# Residue replacements in an antibody Fv directed at an LXG domain-containing protein

The target was an LXG domain-containing protein from Bacilli.

Target sequence: MKEVLQQVKDDLEKTFDNPGSANLDDSIRKLEAAKQQYGDRGTMIEDVIRSLTQARNARAQLENAGDISSTAAFGEAFVALDQAIESYTNPDNDPV

Starting Fv, with VH and VL each numbered sequentially: VH: EVTLKESGPALVKPTQTLTLTCTFSGFSLDKYFVGVGWIRQPPGKALEWLANILTPDLIFYNPSLKNRLTISKDTSKNQVVLTMTNMDPVDTATYYCARAIASRFDVWGQGTMVTVSS VL: DIQMTQSPSSLSASVGDRVTITCLASEDISYSLAWYQQKPGKAPKLLIYAVDKLQSGVPSRFSGSGSGTDYTLTISSLQPEDFATYYCQQAYTDTITFGGGTKVEIK

Structure prediction before any mutation:
Amino acid sequence: MKEVLQQVKDDLEKTFDNPGSANLDDSIRKLEAAKQQYGDRGTMIEDVIRSLTQARNARAQLENAGDISSTAAFGEAFVALDQAIESYTNPDNDPV
Amino acid sequence: EVTLKESGPALVKPTQTLTLTCTFSGFSLDKYFVGVGWIRQPPGKALEWLANILTPDLIFYNPSLKNRLTISKDTSKNQVVLTMTNMDPVDTATYYCARAIASRFDVWGQGTMVTVSS
Amino acid sequence: DIQMTQSPSSLSASVGDRVTITCLASEDISYSLAWYQQKPGKAPKLLIYAVDKLQSGVPSRFSGSGSGTDYTLTISSLQPEDFATYYCQQAYTDTITFGGGTKVEIK
């Protein structure tokens, strides 16, 4: 799980250098597969997936309206991802 | 513990430039989409967003005010500065700074009242 | 800009009542919605973000729901400390807009 979360985070960080480079659908698929394989700690992975879905939708609208550097949903995805990485690093939060 | 405190003049004359400083502690501007926002509230009225500055260097301004606003950070001092030009009596409000997490404001300063009058 | 319409603008309720506050956006805001509580002379306090996520330290009697343009804050059993003004906030795209507020008063 932690390796998948870090890979998704690395992929999203590329968006700041190359706004068209992030494949949000691919990140969502990776997380869906990882959730099925490793399980979810409460709703942490679902929350990241939801935020990425919202970011994908908002990005398309922003591109139609002008220059886009970030969205609220993109920011929520980053924050949720950081929280999930921290949770899966803490030994006291073992999954059931 | 996360804290933020606004500082600046309590009284400004019309046409002058307002400079407000937000001094914060308990967090740093080193995580993506973490930063500081400014929100004002005229007496007895609703909240009005002014500007956000988020890590790494994402700056957003209220479109109706963007020609009057400049936001900047000094990470070595844990400070964010808001400058608002051409002040008018309608700008009389309590000005808040708050920690921004993406687009939400999870910890607020106490606010500072700024009165614009002759 | 996206306009946020809160309703009602004020309401009176008794301790123990279920209270519902509605926020209507002029456009689809794709779950980019937060709720704040403000007591007189105090800074706002974040209650809920991303429509339905409870901020740390906020009592479970607060909940959020909605999608598209229609969003709701619910207080399942009103407590004496819940008498305040409530604001919704949207942050879709690169703008942030607050609703006009809903004042919840003791009956």
């Amino acid at each position: 799980m932690k390796e998948v979360l870090q890979q998704v985070k690395d992929d999203l960080e590329k968006t700041f250098d190359n706004p068209g480079s992030a494949n949000l659908d691919d990140s969502i698929r990776k997380l869906e597969a990882a959730k099925q394989q490793y399980g979810d700690r409460g709703t942490m992975i679902e929350d990241v997936i939801r935020s990425l879905t919202q970011a994908r939708n908002a990005r398309a609208q922003l591109e139609n309206a002008g220059d886009i550097s970030s969205t609220a949903a993109f920011g929520e995805a980053f924050v949720a991802l950081d929280q999930a990485i921290e949770s899966y690093t803490n030994p006291d939060n073992d999954p059931v | 513990e996360v804290t933020l405190k606004e500082s600046g003049p309590a009284l400004v004359k019309p046409t002058q430039t307002l400079t407000l400083t937000c001094t914060f502690s308990g967090f740093s501007l080193d995580k993506y989409f973490v930063g500081v926002g400014w929100i004002r509230q005229p007496p007895g009225k609703a909240l009005e967003w002014l500007a956000n500055i988020l890590t790494p260097d994402l700056i957003f301004y209220n479109p109706s005010l963007k020609n009057r606003l400049t936001i900047s950070k000094d990470t070595s001092k844990n400070q964010v500065v808001l400058t608002m030009t051409n002040m008018d009596p309608v700008d009389t409000a309590t000005y808040y700074c708050a920690r921004a997490i993406a687009s939400r404001f999870d910890v607020w300063g106490q606010g500072t009242m700024v009165t614009v009058s002759s | 800009d996206i306009q946020m319409t809160q309703s009602p603008s004020s309401l009176s309720a008794s301790v123990g009542d279920r209270v519902t506050i509605t926020c209507l956006a002029s456009e689809d805001i794709s779950y980019s919605l937060a709720w704040y509580q403000q007591k007189p002379g105090k800074a706002p306090k974040l209650l809920i973000y991303a429509v339905d996520k409870l901020q740390s330290g906020v009592p479970s009697r607060f909940s959020g729901s909605g999608s598209g343009t229609d969003y709701t804050l619910t207080i399942s059993s009103l407590q004496p400390e819940d008498f305040a003004t409530y604001y919704c906030q949207q942050a879709y795209t690169d703008t942030i807009t607050f609703g006009g507020g809903t004042k919840v008063e003791i009956k």

All structures were predicted, and every statement about binding was inferred from them rather than measured.

## 1. VH Leu58Phe/Ala102Tyr

With VH Leu58Phe/Ala102Tyr, predicted binding was far weaker than for the starting design, which remained the incumbent. VH Ala102 in CDR-H3 had rested against Gly75 and Glu76 of a target helix, while VH Leu58 in CDR-H2 had grazed target Phe16 and Ser69. The variant had no reliable pose. A tyrosine may not have fitted so close to the helix, although neither replacement was tested alone.

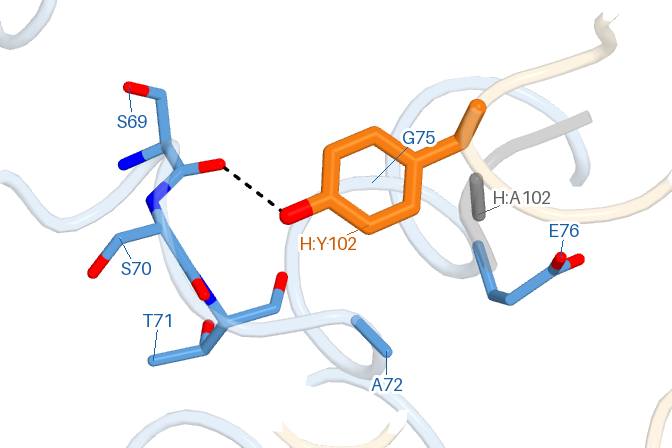
VH Ala102Tyr with target Gly75 and Glu76, showing the old side chain in gray, the new one in orange and target residues in blue. Each close-up shows one of several predicted models, with close polar atoms joined by dashes; the text counts only contacts that most of the models share.

## 2. VL Ser32Tyr/Lys53His

VL Ser32Tyr/Lys53His left predicted binding essentially unchanged and was not kept. In CDR-L1, Ser32 had only brushed target Ala72, whereas the tyrosine packed against target Gln54 and Ala73. In CDR-L2, histidine gave up the salt bridge from Lys53 to target Asp47. The gain and loss may have cancelled, or both may have mattered little.

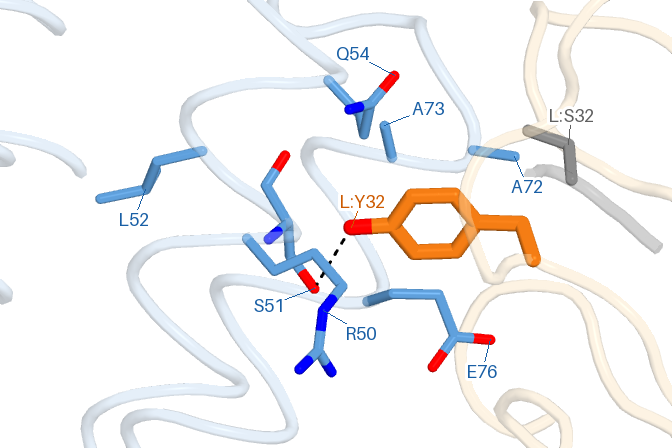
VL Ser32Tyr with target Gln54, Ala72 and Ala73.

## 3. VH Phe33Lys/Leu58Phe

The VH Phe33Lys/Leu58Phe variant was predicted to bind far worse than the incumbent. VH Phe33 in CDR-H1 had nestled among target Phe16, Phe74, Gly75 and Phe78, while VH Leu58 had made only marginal contact. No dependable complex was obtained. A charged lysine was probably ill suited to this aromatic patch, but Leu58Phe, also present in variant 1, could have contributed.

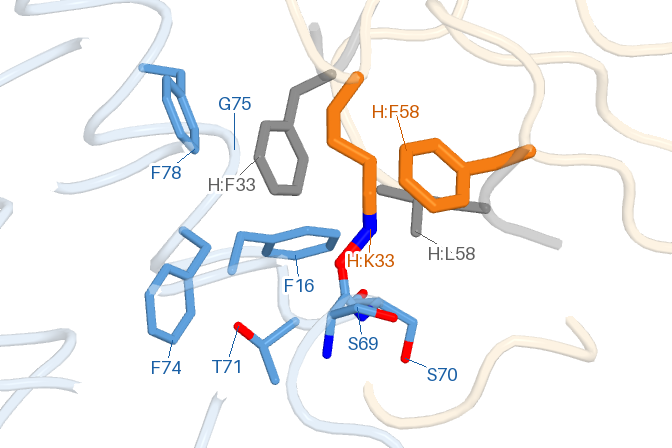
VH Phe33Lys/Leu58Phe with target Phe16, Ser69, Phe74 and Phe78.

## 4. VH Leu58Met/Ser103Tyr

Predicted binding was stronger with VH Leu58Met/Ser103Tyr, and this variant became the incumbent. VH Met58 packed against target Phe16, which leucine had scarcely reached. In CDR-H3, Ser103 had contacted target Ala72; the tyrosine extended across target Ser70, Thr71 and Ala72 and hydrogen-bonded to the Ser70 backbone. VL Tyr92 stopped packing against target Gln61. Both the flexible methionine and the larger ring plausibly improved the fit, but their effects were not separated.

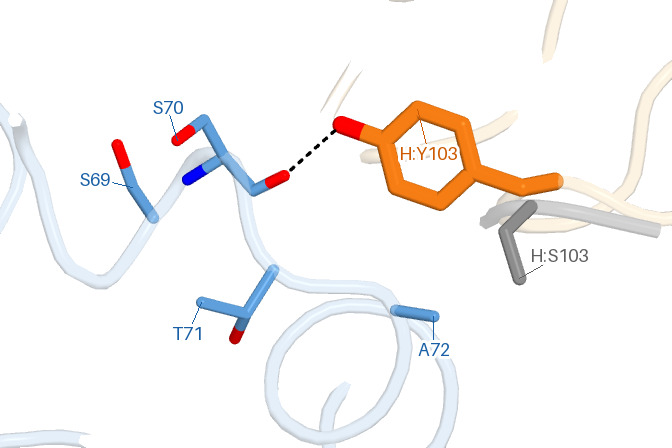
VH Ser103Tyr with target Ser70, Thr71 and Ala72.

## 5. VH Phe33Ser/VL Lys53Arg

VH Phe33Ser/VL Lys53Arg made predicted binding much weaker and was discarded. VH Phe33 had engaged target Phe16, Ser69, Phe74, Gly75 and Phe78. VL Lys53 had formed a salt bridge with target Asp47, close to the like charge of target Arg50. The variant could not be placed with confidence. Because arginine preserved the positive charge, loss of the aromatic ring seemed the likelier cause.

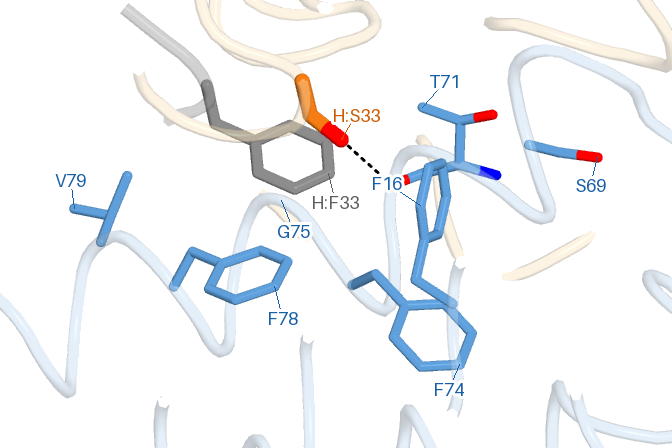
VH Phe33Ser with target Phe16, Phe74, Gly75 and Phe78.

## 6. VH Phe33Met/VL Tyr92Leu

The Fv carrying VH Phe33Met/VL Tyr92Leu was predicted to bind far worse, so the incumbent stood. The replacements removed both the ring that occupied the target's aromatic patch and the CDR-L3 tyrosine that hydrogen-bonded to target Gln61. No trustworthy pose emerged. Methionine is hydrophobic but lacks a flat aromatic face, so ring shape may have mattered at VH position 33, although the VL replacement could have shared responsibility.

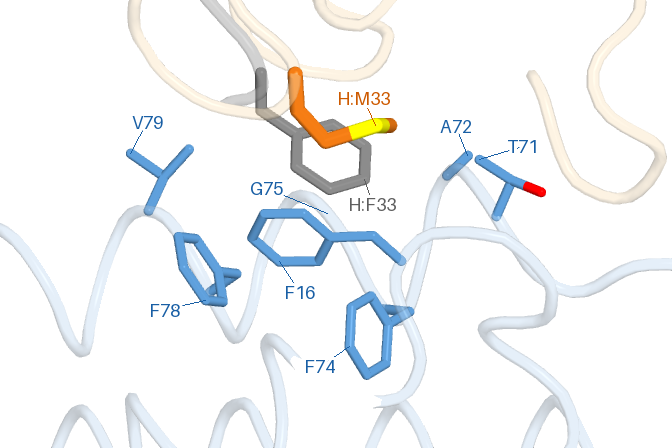
VH Phe33Met with target Phe16, Phe74 and Phe78.

## 7. VL Thr93Pro

The single replacement VL Thr93Pro gave far weaker predicted binding, and the incumbent was retained. Thr93 in CDR-L3 had lightly touched target Ser70. With proline, the pose shifted and the loop's main chain hydrogen-bonded to that of target Ile68 and Ser69. VH Phe60 and VL Ile96 gained packing against target Ile68, while VH Tyr103 exchanged packing against target Thr71 for Glu76. These contacts did not readily explain so large a decline.

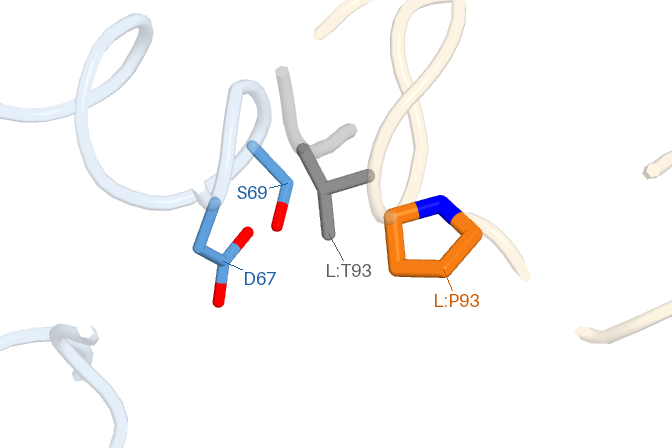
VL Thr93Pro with target Asp67 and Ser69, the previous binder superimposed on the new pose.

## 8. VH Arg104Lys/VL Tyr92Phe

VH Arg104Lys/VL Tyr92Phe was predicted to bind about as well as the incumbent and was not adopted. Lysine maintained the CDR-H3 salt bridge to target Glu76. VL Phe92 lost the tyrosine's hydrogen bond to target Gln61 but made a backbone hydrogen bond to target Ser70, and VH Tyr103 gained a hydrogen bond to target Thr71. Either cation therefore appeared adequate at VH position 104, and the hydroxyl of VL Tyr92 seemed dispensable.

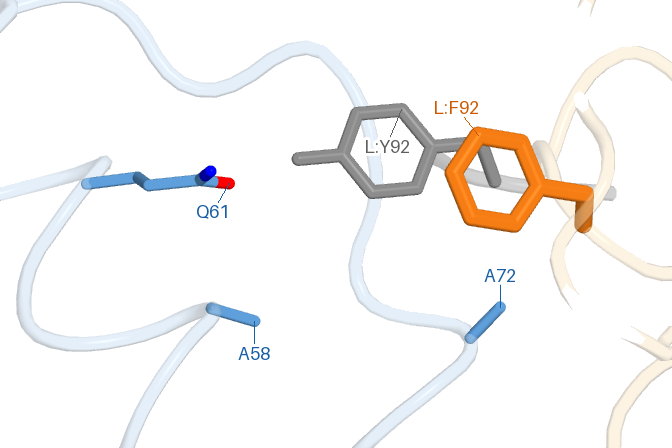
VL Tyr92Phe with target Ala58, Gln61 and Ala72.

## 9. VH Tyr103His

Little changed in predicted binding with VH Tyr103His, and tyrosine was retained. In a shifted pose, histidine kept the packing against target Thr71 and Ala72, reached Ile68, and hydrogen-bonded to Thr71 instead of the Ser70 backbone. VH Phe60 and Arg104 gained packing, whereas VH Tyr32 and Pro56 lost theirs against target Phe16. A smaller polar ring could apparently serve a similar role.

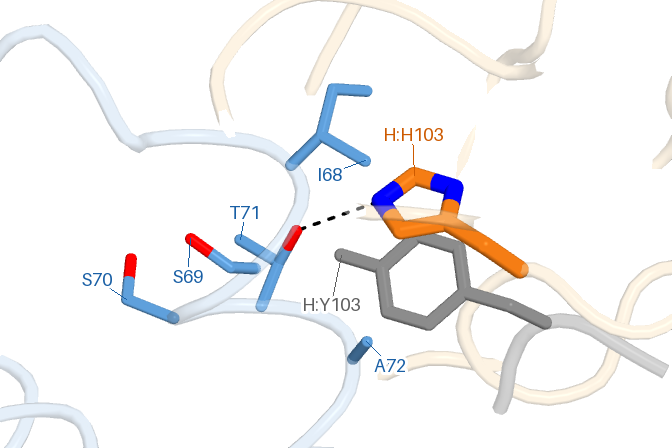
VH Tyr103His with target Ile68, Ser70, Thr71 and Ala72.

## 10. VH Arg104Lys/VL Tyr49Gln

For VH Arg104Lys/VL Tyr49Gln, predicted binding was comparable to that of the incumbent, which stayed in place. Lysine again preserved the salt bridge to target Glu76. The framework residue VL Tyr49 had only skimmed that glutamate, and glutamine made no persistent contact. The pose moved, bringing VL Thr93 against target Ile68. The framework ring thus seemed to contribute little.

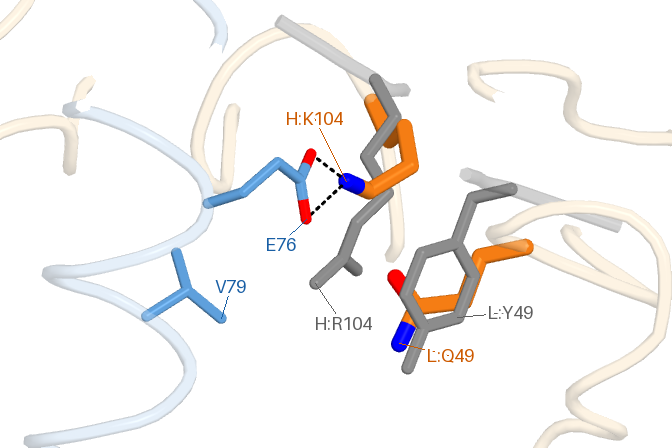
VH Arg104Lys/VL Tyr49Gln with target Glu76 and Val79.

## 11. VL Ser32Asp/Tyr49Asn

The VL Ser32Asp/Tyr49Asn variant was predicted to bind better, and both replacements were carried forward. VL Ser32 and Tyr49 had made glancing contacts with target Ala72 and Glu76, respectively, and neither new side chain engaged the target consistently. Direct contacts therefore did not explain the gain. The pose shifted, suggesting an indirect effect on how the Fv sat, which could not be assigned to either replacement.

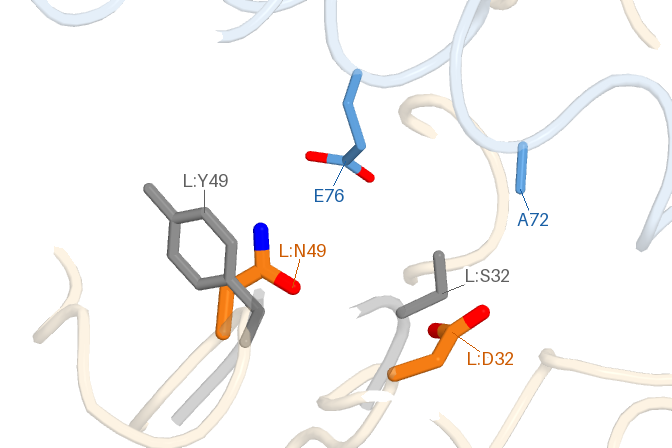
VL Ser32Asp/Tyr49Asn with target Ala72 and Glu76.

## 12. VH Ile101Arg

Relative to the new incumbent, predicted binding was weaker with VH Ile101Arg, and isoleucine was kept. Both side chains packed against target Val79 from CDR-H3, but with arginine the pose changed and VL Asn49 gained a hydrogen bond to target Glu76. A long, charged side chain was presumably a poorer partner for valine than the compact, nonpolar isoleucine.

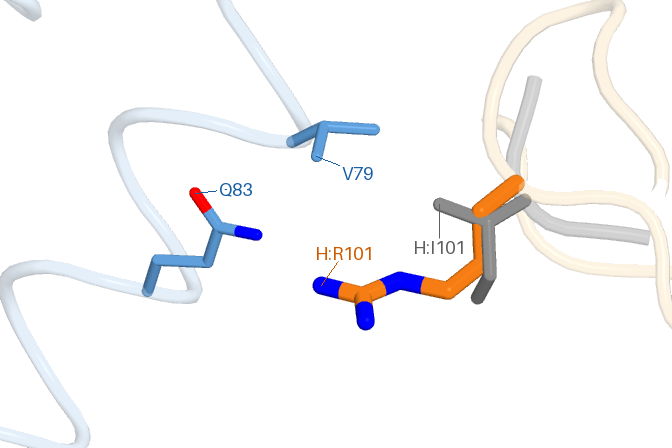
VH Ile101Arg with target Val79 and Gln83.

## 13. VH Tyr103Gln/VL Ile96Tyr

VH Tyr103Gln/VL Ile96Tyr was predicted to bind worse and was set aside. In the incumbent, VH Tyr103 lay against target Ile68 and hydrogen-bonded to Thr71; glutamine merely grazed target Ala72. VL Tyr96 lost the isoleucine's slight contact with target Ile68, although VL Asp94 now packed there. Together with the tolerance of histidine, this suggested a preference for a ring at VH position 103, though the VL replacement may also have mattered.

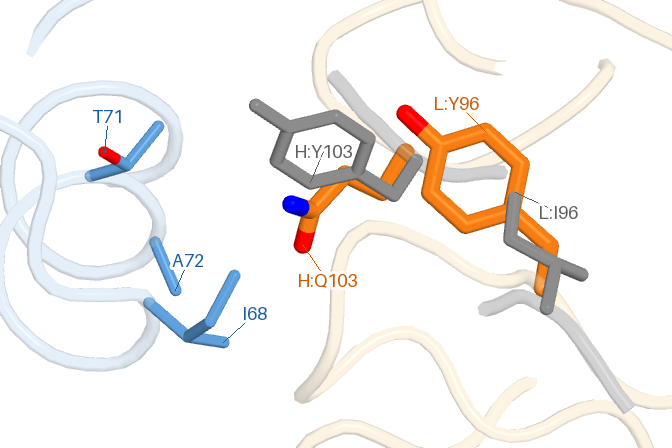
VH Tyr103Gln/VL Ile96Tyr with target Ile68, Thr71 and Ala72.

## 14. VL Gln55Ser/Asp94His

With VL Gln55Ser/Asp94His, predicted binding became much weaker, and neither replacement was kept. Gln55 in CDR-L2 had made no lasting target contact, and Asp94 in CDR-L3 had only brushed target Asp67 and Ile68. The variant yielded no reliable pose, and these sparse contacts did not account for the size of the loss.

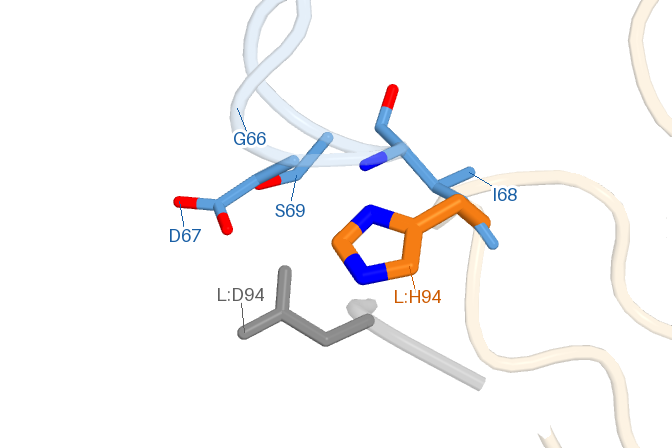
VL Asp94His with target Gly66 to Ser69, the variant superimposed on the earlier design's pose.

## 15. VH Phe33Ser/VL Asp94Met

The combination VH Phe33Ser/VL Asp94Met was predicted to bind far worse and was rejected. VH Phe33 had been seated against target Phe16, Thr71, Phe74, Gly75 and Phe78, with VL Asp94 at the fringe of target Asp67 and Ile68. The new complex could not be modelled confidently. Serine probably left the aromatic patch uncovered, but removal of VL Asp94 had also accompanied a large decline in variant 14.

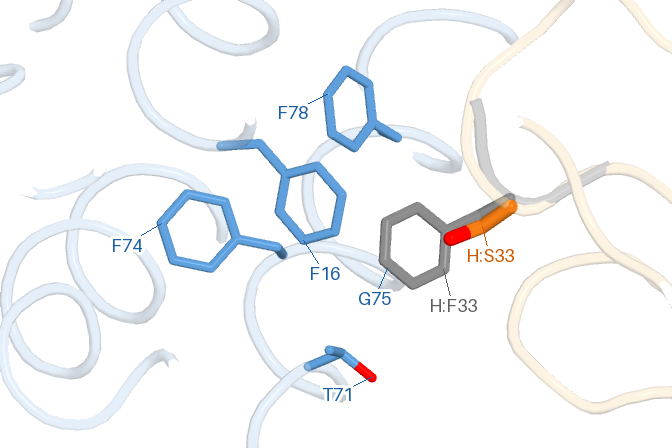
VH Phe33Ser with target Phe16, Phe74 and Phe78, the variant overlaid on the earlier design's pose.

## 16. VL Thr93Pro

On the current incumbent, VL Thr93Pro gave stronger predicted binding and was adopted. The threonine had been in slight contact with target Ile68 and Ser69, and proline brought main-chain hydrogen bonding with both. In variant 7, the same pairing had come with a change of pose and far weaker predicted binding. The intervening VL Ser32Asp/Tyr49Asn may have positioned CDR-L3 so that proline could stiffen a suitable conformation without displacing the Fv.

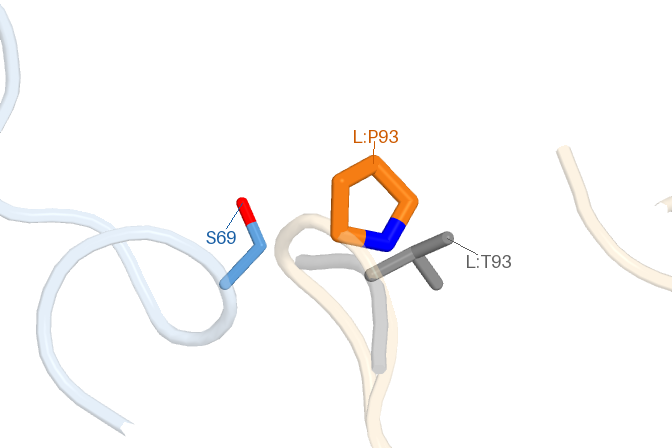
VL Thr93Pro with target Ser69.

## 17. VH Ile101Trp

VH Ile101Trp was predicted to bind much worse, leaving the incumbent unchanged. Isoleucine had rested against target Val79, whereas the tryptophan variant had no credible placement. The indole was probably too bulky. Alongside the arginine result, this suggested that the site favored a nonpolar side chain of modest size.

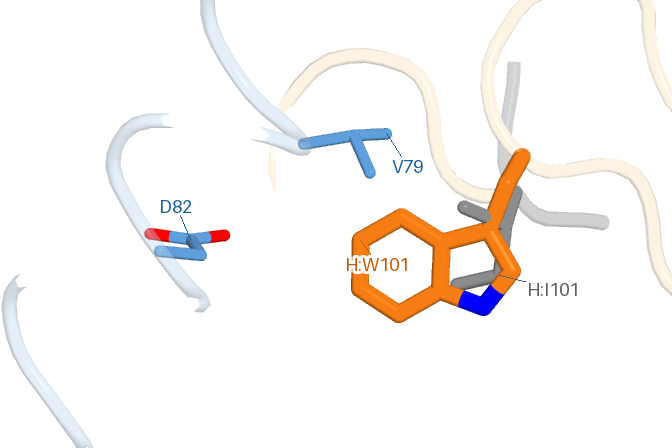
VH Ile101Trp with target Val79 and Asp82.

## Final design and preferences of the target

Variant 16 was the best overall. It carried VH Leu58Met/Ser103Tyr and VL Ser32Asp/Tyr49Asn/Thr93Pro, had a confidently modelled interface, and was predicted to bind far better than the starting Fv.

Final sequence: VH: EVTLKESGPALVKPTQTLTLTCTFSGFSLDKYFVGVGWIRQPPGKALEWLANILTPDMIFYNPSLKNRLTISKDTSKNQVVLTMTNMDPVDTATYYCARAIAYRFDVWGQGTMVTVSS VL: DIQMTQSPSSLSASVGDRVTITCLASEDISYDLAWYQQKPGKAPKLLINAVDKLQSGVPSRFSGSGSGTDYTLTISSLQPEDFATYYCQQAYPDTITFGGGTKVEIK

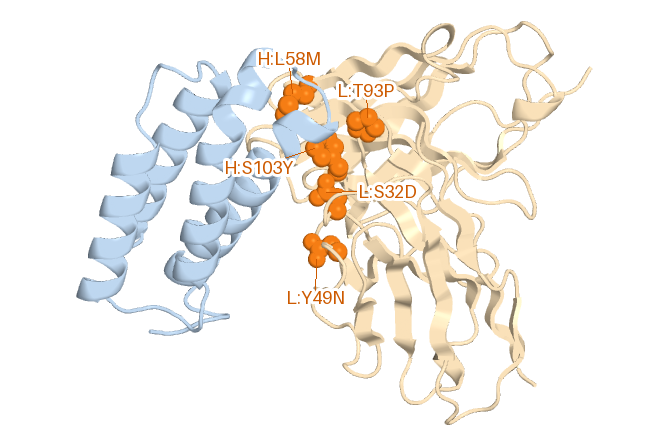
The final complex, with the target in pale blue, the binder in pale orange and side chains differing from the start as orange spheres.

The predictions favored aromatic and nonpolar cover for the patch formed by target Phe16, Phe74, Gly75 and Phe78. VH Phe33 lay at its center, and VH Tyr32, Pro56 and Met58 added packing against target Phe16, with VH Tyr32 also hydrogen-bonding to target Asp17. In CDR-H3, the favored pattern was a compact hydrophobe at 101 against target Val79, a small residue at 102 over target Gly75, a hydrogen-bonding ring at 103 beside target Ile68 and Thr71, and arginine or lysine at 104 opposite target Glu76.

Target Asp67 to Ser69 was held by VH Phe60, VL Tyr92 and the backbone of VL Pro93. That proline was favored only once VL Asp32 and Asn49 were present, a pair whose predicted benefit appeared indirect and came despite VL Asp32 ending near the like charge of target Glu76.

The predictions argued most directly against bulky or charged side chains at VH position 101. They also disfavored every variant that removed VH Phe33 or VL Asp94, enlarged VH Ala102, or placed phenylalanine at VH position 58, although that evidence came entirely from paired replacements.